# Antibody variants against cold shock-like protein 7.0

The target was cold shock-like protein 7.0 from Actinomycetes.

Target sequence: MTSDPNAIASAKQRHGHVEWFNQASGFGFIAPDGDGPSVFVHHSEIAGSGFRTLDDGELVTYDLDLTTHPPQARNVHKNTRTRRTRAEIT

Starting antibody Fv, with heavy (H:) and light (L:) chains each numbered sequentially: VH: QVQLVQSGAEVKKPGSSVKVSCKASGGNFSDAMISWVRQAPGQGLEYLGWIRVRSGNTKYNEKFKGRVTITADKSTSTAYMELSSLRSEDTAVYYCARGIAPGDPDEDQDYWGQGTMVTVSS VL: DVVMTQSPLSLPVTLGQPASISCRSSQSLRLSPDITALYWFQQRPGQSPRRLIYKVSNRSSGVPDRFSGSGSGTDFTLKISRVEAEDVGVYYCMQELQNHATFGQGTKLEIK

Predicted complex (target, then binder):
């Protein structure tokens, strides 16, 4: 659906890895795949129940919010199937 | 408690490279973020970059255009900073530090090495 | 790139008097509603630097309470309520906004 009126206009699923995440402060940065500036992630955007945290180097998917500076990640998911999913698509 | 001990002073020719070591003791080195900061004689502090030891992730000051490389060896608890294509303006004291990088916990104590003088002259 | 500008660059002070150092950033240092990435460091003569203040106003462990930080957005201040002889040195503000850090030029505090 390329013109869904209910979709967030700039929300595209992106792939990256966690550069670092400070569990005590509840924020970190994601390095996007394919080069680009680091993307800020707040713990409130990490999907899941229970303890919302990320580990260094963890593969993630996220929606990129370019309206903030630095850019901010939304709807962050830990992507345990990234390698297989990419291979199946390509 | 953390201590950071750096390698000794170096005298280098323009165009060469220098590799400064920073050996950590105390604390958990794998949990560290190690920063590198330099200070030219009579000048202010200049941030070079950081490494997250656990993952090996790095971030560098773009001013150096890929001349700086920061690494860490978990087995020896040692961080390294290598600066290539040396110029006379790279003459400075080089510090390693822990606890000052983006993402370090707020309440953690900062720790600094004693500094390493690198002199670049023909 | 975020430019950090300190004022004054040289600050002669009489022992026991207050001192105030200004730091301004070229853009807001507010990462989120509760996170402002502004820090203060001290470097005594012949020594490595040490952190005095993290996130605008929080004193690091072992820093005397005569040191205080304040400010918001782009304007920040370090104050020393009563300068002591051991406070001689250079003071730097530092920002960490874009997953990277830069220092101000430094303010040299001297006893006159």
């Amino acid at each position: 659906m390329t013109s869904d009126p209910n979709a967030i206009a700039s929300a595209k699923q992106r792939h990256g890895h966690v550069e670092w995440f400070n569990q005590a402060s509840g924020f970190g940065f994601i390095a996007p795949d394919g080069d680009g500036p680091s993307v800020f992630v707040h713990h409130s955007e990490i999907a899941g129940s229970g303890f919302r945290t990320l580990d260094d180097g963890e593969l993630v998917t996220y929606d990129l919010d370019l309206t903030t500076h630095p850019p901010q990640a939304r709807n962050v998911h830990k992507n345990t199937r990234t390698r297989r999913t990419r291979a199946e698509i390509t | 408690q953390v201590q950071l001990v750096q390698s000794g002073a170096e005298v280098k020719k323009p165009g060469s490279s220098v590799k400064v070591s920073c050996k950590a003791s105390g604390g958990n080195f794998s949990d560290a973020m190690i920063s590198w900061v330099r200070q030219a004689p009579g000048q202010g502090l200049e941030y070079l970059g950081w490494i997250r030891v656990r993952s090996g992730n790095t971030k560098y000051n773009e001013k150096f255009k890929g001349r700086v490389t920061i690494t860490a060896d978990k087995s020896t608890s040692t961080a390294y900073m290598e600066l290539s294509s040396l110029r006379s303006e790279d003459t400075a004291v080089y510090y390693c530090a822990r606890g000052i990088a983006p993402g370090d916990p707020d309440e953690d104590q900062d720790y600094w090495g004693q500094g390493t003088m690198v002199t670049v002259s023909s | 790139d975020v430019v950090m500008t300190q004022s004054p660059l040289s600050l002669p002070v009489t022992l026991g008097q207050p001192a105030s150092i200004s730091c301004r950033s070229s853009q807001s240092l507010r990462l989120s509603p509760d996170i402002t990435a502004l820090y203060w460091f001290q470097q005594r003569p012949g020594q490595s630097p040490r952190r005095l203040i993290y996130k605008v106003s929080n004193r690091s462990s072992g820093v005397p309470d005569r040191f205080s930080g304040s400010g918001s957005g782009t304007d920040f201040t370090l104050k020393i309520s009563r300068v002591e002889a051991e406070d001689v040195g250079v003071y730097y503000c530092m920002q960490e906004l874009q997953n990277h850090a830069t220092f101000g030029q430094g303010t040299k505090l001297e006893i006159k």

All structures and outcomes were computed rather than measured, with each mutation's effect inferred from how a prediction model scored the interface.

1. Threonine in place of L:Gln27 was predicted to improve binding, and this design became the current lead. The glutamine had hydrogen-bonded to target His69, whereas the shorter threonine only grazed it, so the contacts did not explain the gain.

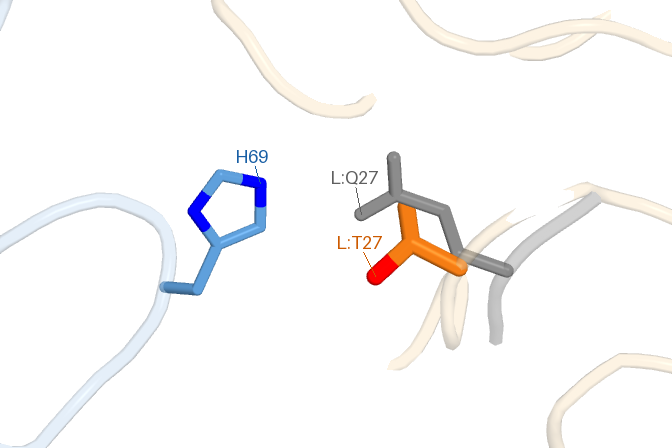
Threonine in place of L:Gln27 beside target His69, with the old side chain gray, the new one orange and the target blue. The close-ups each come from a single predicted structure, whose polar contacts are dashed; the text counts only contacts that most of the models share.

2. With threonine in place of H:Asn57, leucine in place of L:Arg30 and proline in place of L:Asn99, the design scored below the current lead. L:Asn99 had hydrogen-bonded to target Glu19, Trp20 and Ser38, while proline, which cannot donate a hydrogen bond, made no lasting contact. That seemed the likeliest cause, although H:Thr57 also traded a backbone bond to target Glu19 for packing, and L:Leu30 lost a faint contact with target His69.

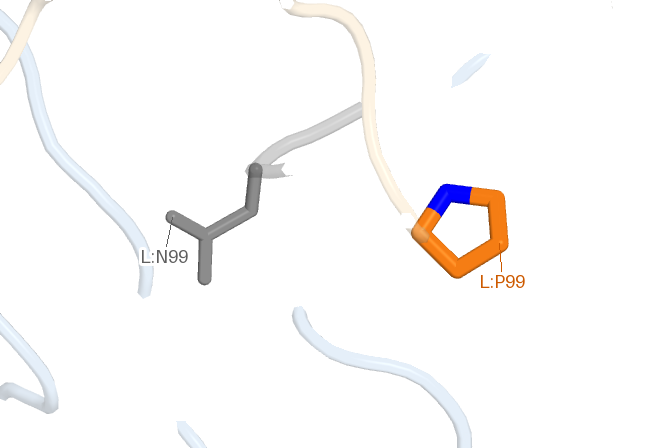
Proline in place of L:Asn99, with the old binder laid onto the new pose and no target residue near enough to draw.

3. Tyrosine in place of H:Arg52, glutamate in place of L:Ile35 and serine in place of L:Gln98 were together predicted to impair binding. The arginine's salt bridge to target Asp56 disappeared, as did the isoleucine's hydrophobic contact with target Phe27. The antibody adopted a different pose, in which new hydrogen bonds, including those from H:Tyr52 to target Glu19 and Trp20, apparently did not compensate.

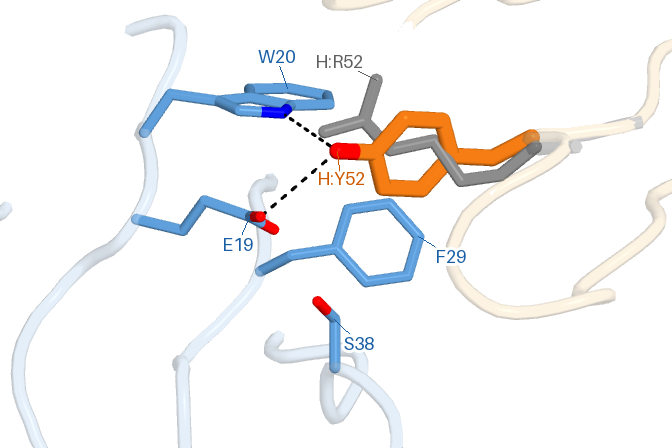
Tyrosine in place of H:Arg52 near target Glu19, Trp20, Phe29 and Ser38, with the old binder laid onto the new pose.

4. Valine in place of H:Trp50, isoleucine in place of L:Leu31 and asparagine in place of L:Gln98 sharply reduced predicted binding. The original residues had met the target at Trp20, at Phe40 and Pro70, and at His69, respectively. The variant could not be placed reliably, leaving its contacts unknown and the blame unassigned.

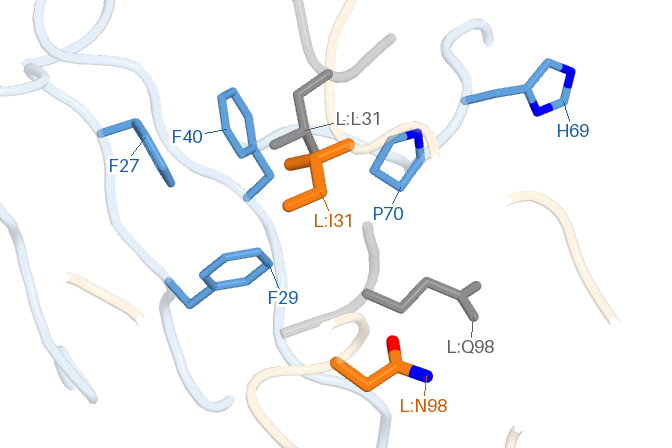
Isoleucine in place of L:Leu31 and asparagine in place of L:Gln98, with target Phe27, Phe29, Phe40, His69 and Pro70.

5. A design with leucine in place of H:Pro102, arginine in place of H:Pro105 and tyrosine in place of L:Gln98 scored above the current lead and replaced it. H:Leu102 reached beyond target Trp20 to Phe27 and Phe29, while H:Arg105, like the proline, merely brushed target Asn22. L:Tyr98 kept the hydrogen bond to target His69 and added packing against Pro37 and Pro70. Broader nonpolar contact may have helped, but no single mutation could be credited.

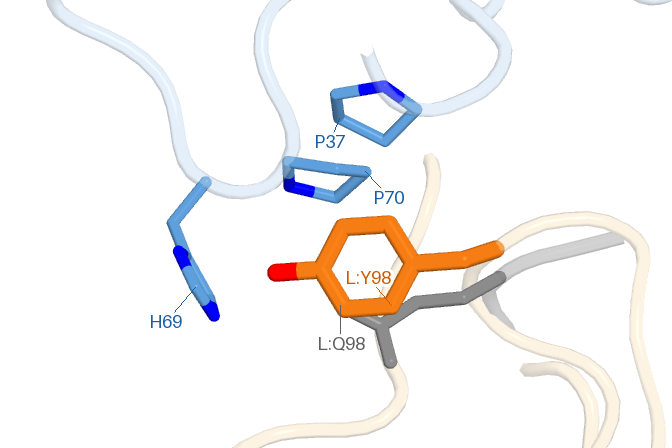
Tyrosine in place of L:Gln98, with target Pro37, His69 and Pro70.

6. Valine in place of L:Tyr98 left predicted binding essentially unchanged, and the current lead kept its tyrosine. Valine rested against target His69 and gave up both proline contacts, while L:Asn99 regained a hydrogen bond to target Ser38. The aromatic ring therefore appeared dispensable here.

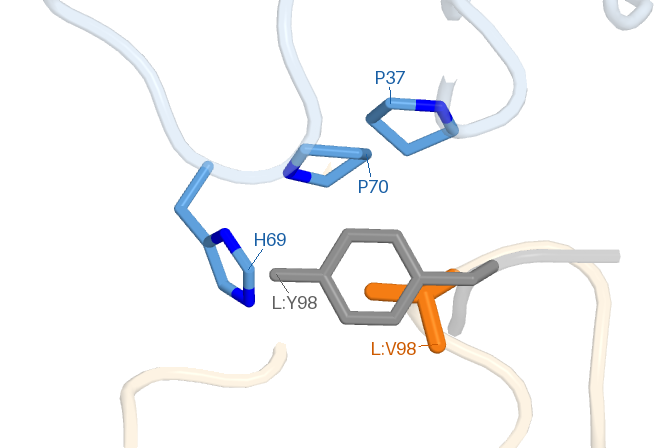
Valine in place of L:Tyr98, with target Pro37, His69 and Pro70.

7. Tyrosine in place of H:Trp50, with glutamine restored in place of L:Thr27, was predicted to boost binding, and both were carried forward. The smaller ring still lay against target Trp20, now joined by H:Arg52, and H:Ser55 gained a hydrogen bond to target Asp56. L:Gln27 made no stable contact, whereas the threonine had by then bonded to target His69. Tyrosine may have let its neighbors settle closer, though it was not tested alone.

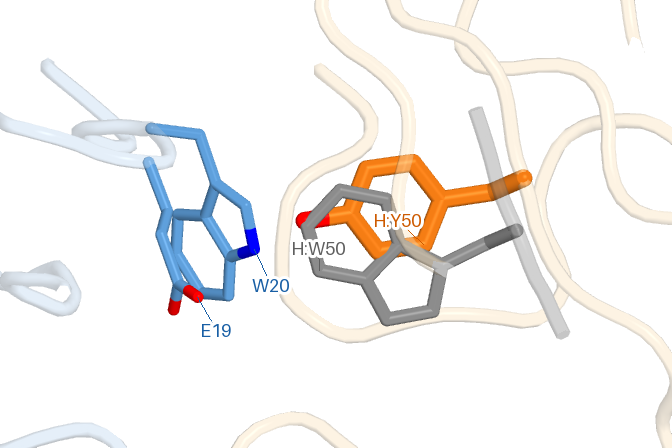
Tyrosine in place of H:Trp50, with target Glu19 and Trp20.

8. With leucine in place of H:Tyr50, the antibody was predicted to bind far worse. Leucine did not maintain the contact with target Trp20, and H:Lys59 stopped packing against target Glu19. This single mutation suggested that hydrophobicity was not enough, and that the position needed an aromatic ring's reach and flat face.

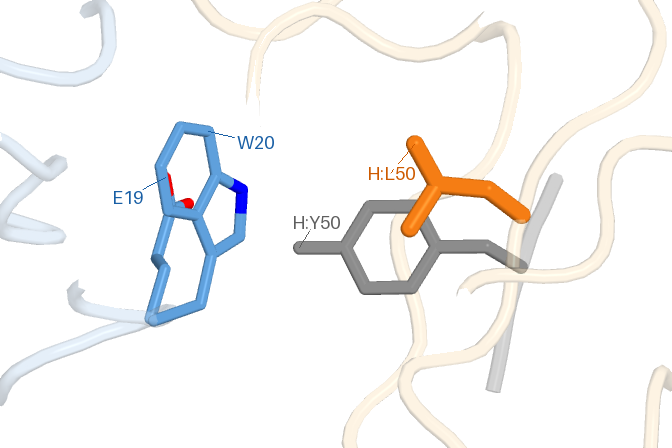
Leucine in place of H:Tyr50, with target Glu19 and Trp20.

9. Threonine in place of H:Ala101 and methionine in place of L:Ser32 improved predicted binding, making this design the current lead. Neither residue at H:101 touched the target consistently. Methionine kept the serine's contact with target Phe40 and extended to His42. Its long, flexible side chain suits aromatic surfaces and plausibly contributed, although an indirect effect of the threonine remained possible.

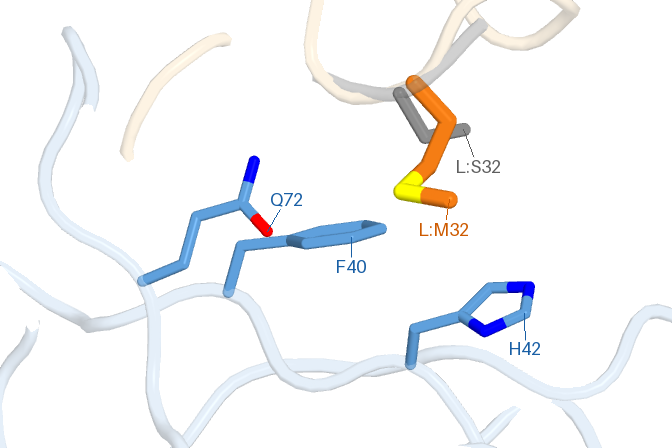
Methionine in place of L:Ser32, with target Phe40, His42 and Gln72.

10. The pairing of alanine in place of L:Tyr98 and phenylalanine in place of L:Asn99 scored far below the current lead. The asparagine had hydrogen-bonded to target Glu19 and Trp20, which a phenylalanine side chain cannot do, and the ring lay against target Pro37 instead. L:Ala98 still touched target Pro70. Since valine had been tolerated at L:98, losing the asparagine was the more probable cause.

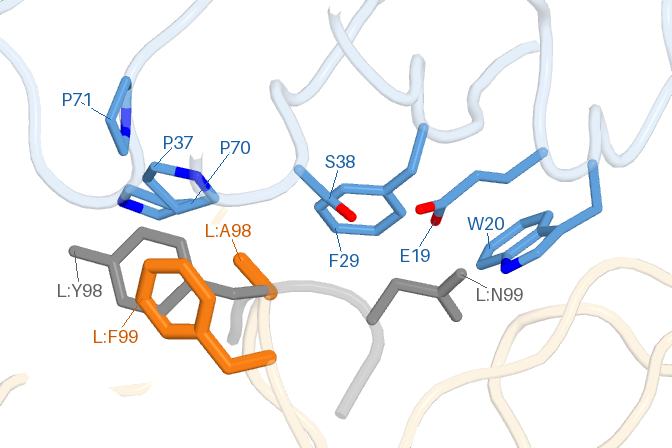
Phenylalanine in place of L:Asn99 and alanine in place of L:Tyr98, with target residues including Glu19, Trp20, Phe29, Pro37 and Pro70.

11. Valine in place of H:Leu102 and asparagine in place of H:Asp104 were predicted to diminish binding. Valine held on to target Phe27 but no longer reached Trp20. H:Asn104 lost the aspartate's backbone hydrogen bond to target Asn22, and H:Asn57 lost its bond to the backbone of target Glu19. Either the branched valine or the missing charge might have shifted the loop.

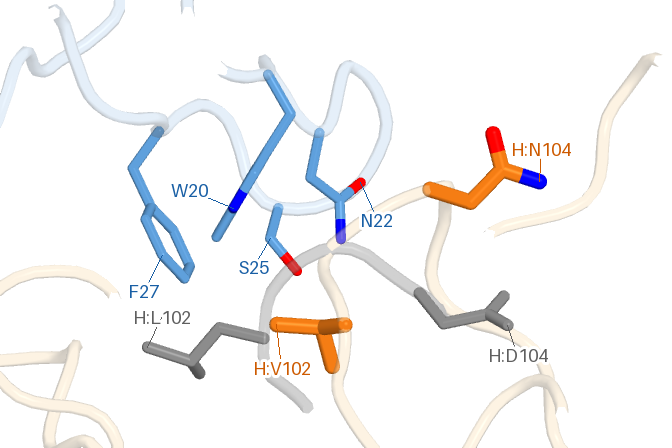
Valine in place of H:Leu102 and asparagine in place of H:Asp104, with target Trp20, Asn22, Ser25 and Phe27.

12. With asparagine in place of H:Leu102 and valine in place of L:Met32, predicted binding was greatly reduced. Both newcomers touched the same target residues as before, so their contacts explained little. A polar amide against target Trp20 and Phe27 may have been costly to bury, and elsewhere H:Ser55 lost its hydrogen bond to target Asp56.

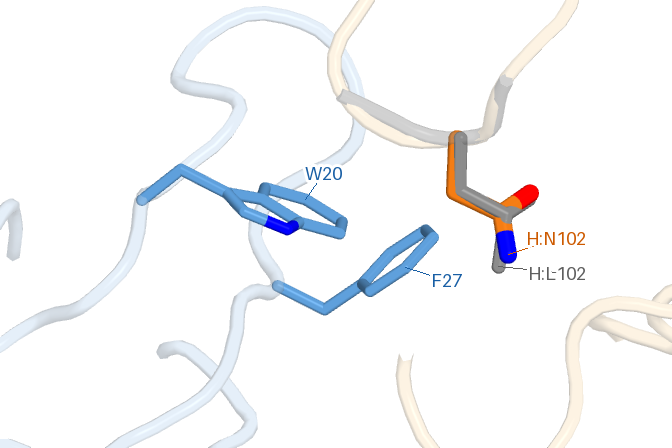
Asparagine in place of H:Leu102, with target Trp20 and Phe27.

13. Tryptophan in place of H:Tyr50 and alanine in place of L:Met32 gave a design predicted to bind worse. Tryptophan still met target Trp20, but alanine reached only target Phe40 and not His42, and the bond from H:Ser55 to target Asp56 was lost. This agreed with designs 7 and 9 without separating the two positions.

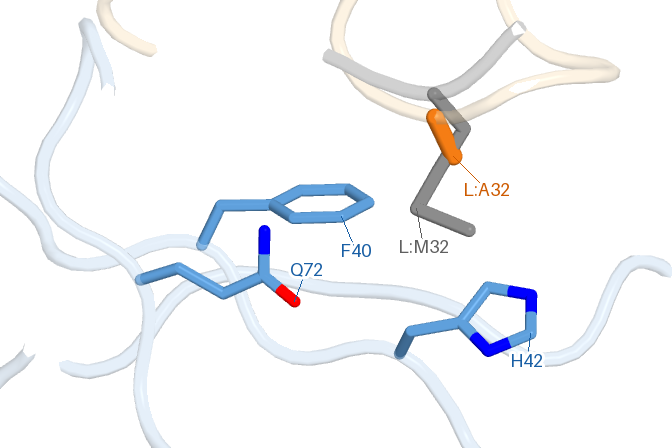
Alanine in place of L:Met32, with target Phe40, His42 and Gln72.

14. Glycine in place of H:Leu102 scored about level with the current lead and was not kept. Packing against target Trp20 and Phe27 vanished, while the backbone hydrogen bond to target Asn22 survived. Despite its contacts, the leucine side chain apparently added little, and the backbone may have mattered more.

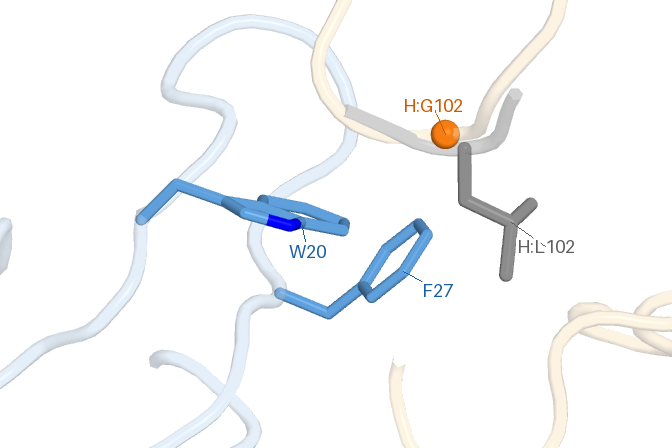
Glycine in place of H:Leu102, with target Trp20 and Phe27.

15. Tryptophan in place of both L:Leu97 and L:Tyr98 was predicted to impair binding severely. L:Trp97 stayed on target Pro70, and L:Trp98 spread across target Phe29, Ser38, Phe40, Pro70 and Gln72. However, L:Leu31 lost its hold on target Phe40 and Pro70, suggesting that the added bulk had displaced a well-fitted neighbor.

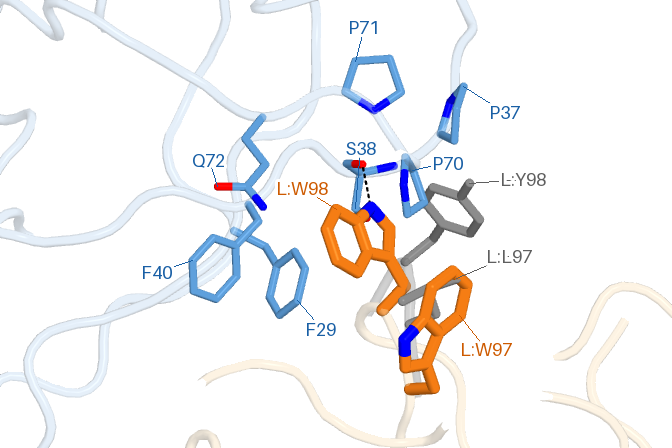
Tryptophan in place of L:Leu97 and L:Tyr98, with target residues including Phe29, Ser38, Phe40, Pro70 and Gln72.

16. With arginine in place of H:Tyr50 and phenylalanine in place of H:Leu102, the design scored far below the current lead. Arginine scarcely reached target Trp20. Phenylalanine kept the leucine's packing but lost the backbone bond to target Asn22, and H:Asn57 lost its bonds to the backbone of target Val18 and Glu19. Given design 8, removing the ring at H:50 could have accounted for much of the drop.

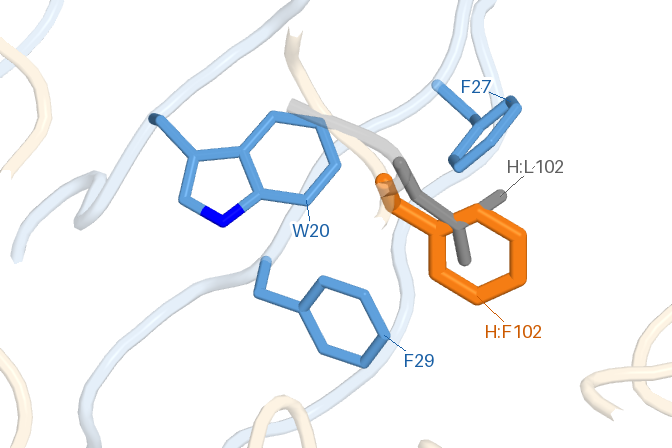
Phenylalanine in place of H:Leu102, with target Trp20, Phe27 and Phe29.

Design 9 ranked best overall and was predicted to bind far better than the start, with a confidently modelled interface. It differed from the start in carrying H:Tyr50, H:Thr101, H:Leu102, H:Arg105, L:Met32 and L:Tyr98.

Final sequence: VH: QVQLVQSGAEVKKPGSSVKVSCKASGGNFSDAMISWVRQAPGQGLEYLGYIRVRSGNTKYNEKFKGRVTITADKSTSTAYMELSSLRSEDTAVYYCARGITLGDRDEDQDYWGQGTMVTVSS VL: DVVMTQSPLSLPVTLGQPASISCRSSQSLRLMPDITALYWFQQRPGQSPRRLIYKVSNRSSGVPDRFSGSGSGTDFTLKISRVEAEDVGVYYCMQELYNHATFGQGTKLEIK

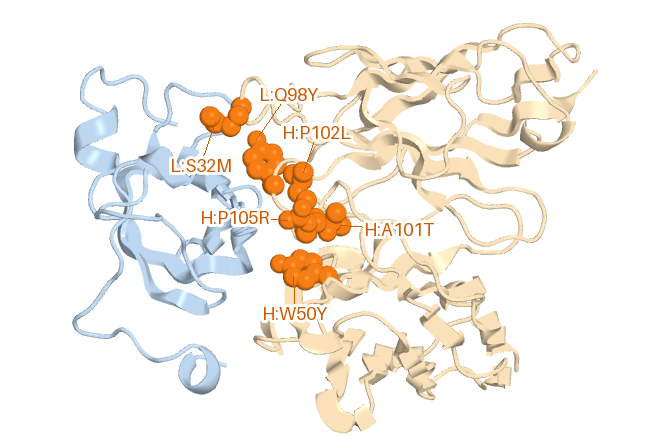
The final complex, with the target pale blue, the antibody pale orange and side chains that differ from the start as orange spheres.

The predictions favored a binder that covered the target's exposed aromatic residues and made polar contacts around them. The clearest preference was for an aromatic ring at H:50 against target Trp20, with tyrosine probably ahead of tryptophan. Combined mutations pointed less directly to asparagine at L:99, bonding to target Glu19 and Trp20, and to H:Arg52 and H:Ser55 engaging target Asp56. They also supported hydrophobic side chains at L:31, L:32 and L:35 over target Phe40, His42 and Phe27, and backbone bonds from H:102 and H:104 to target Asn22.

Smaller residues were tolerated at L:98 (valine) and H:102 (glycine). The predictions disfavored nonaromatic residues at H:50 and, within combined mutations, nonpolar replacements for L:Asn99, asparagine at H:102, glutamate at L:35 and paired tryptophans at L:97 and L:98.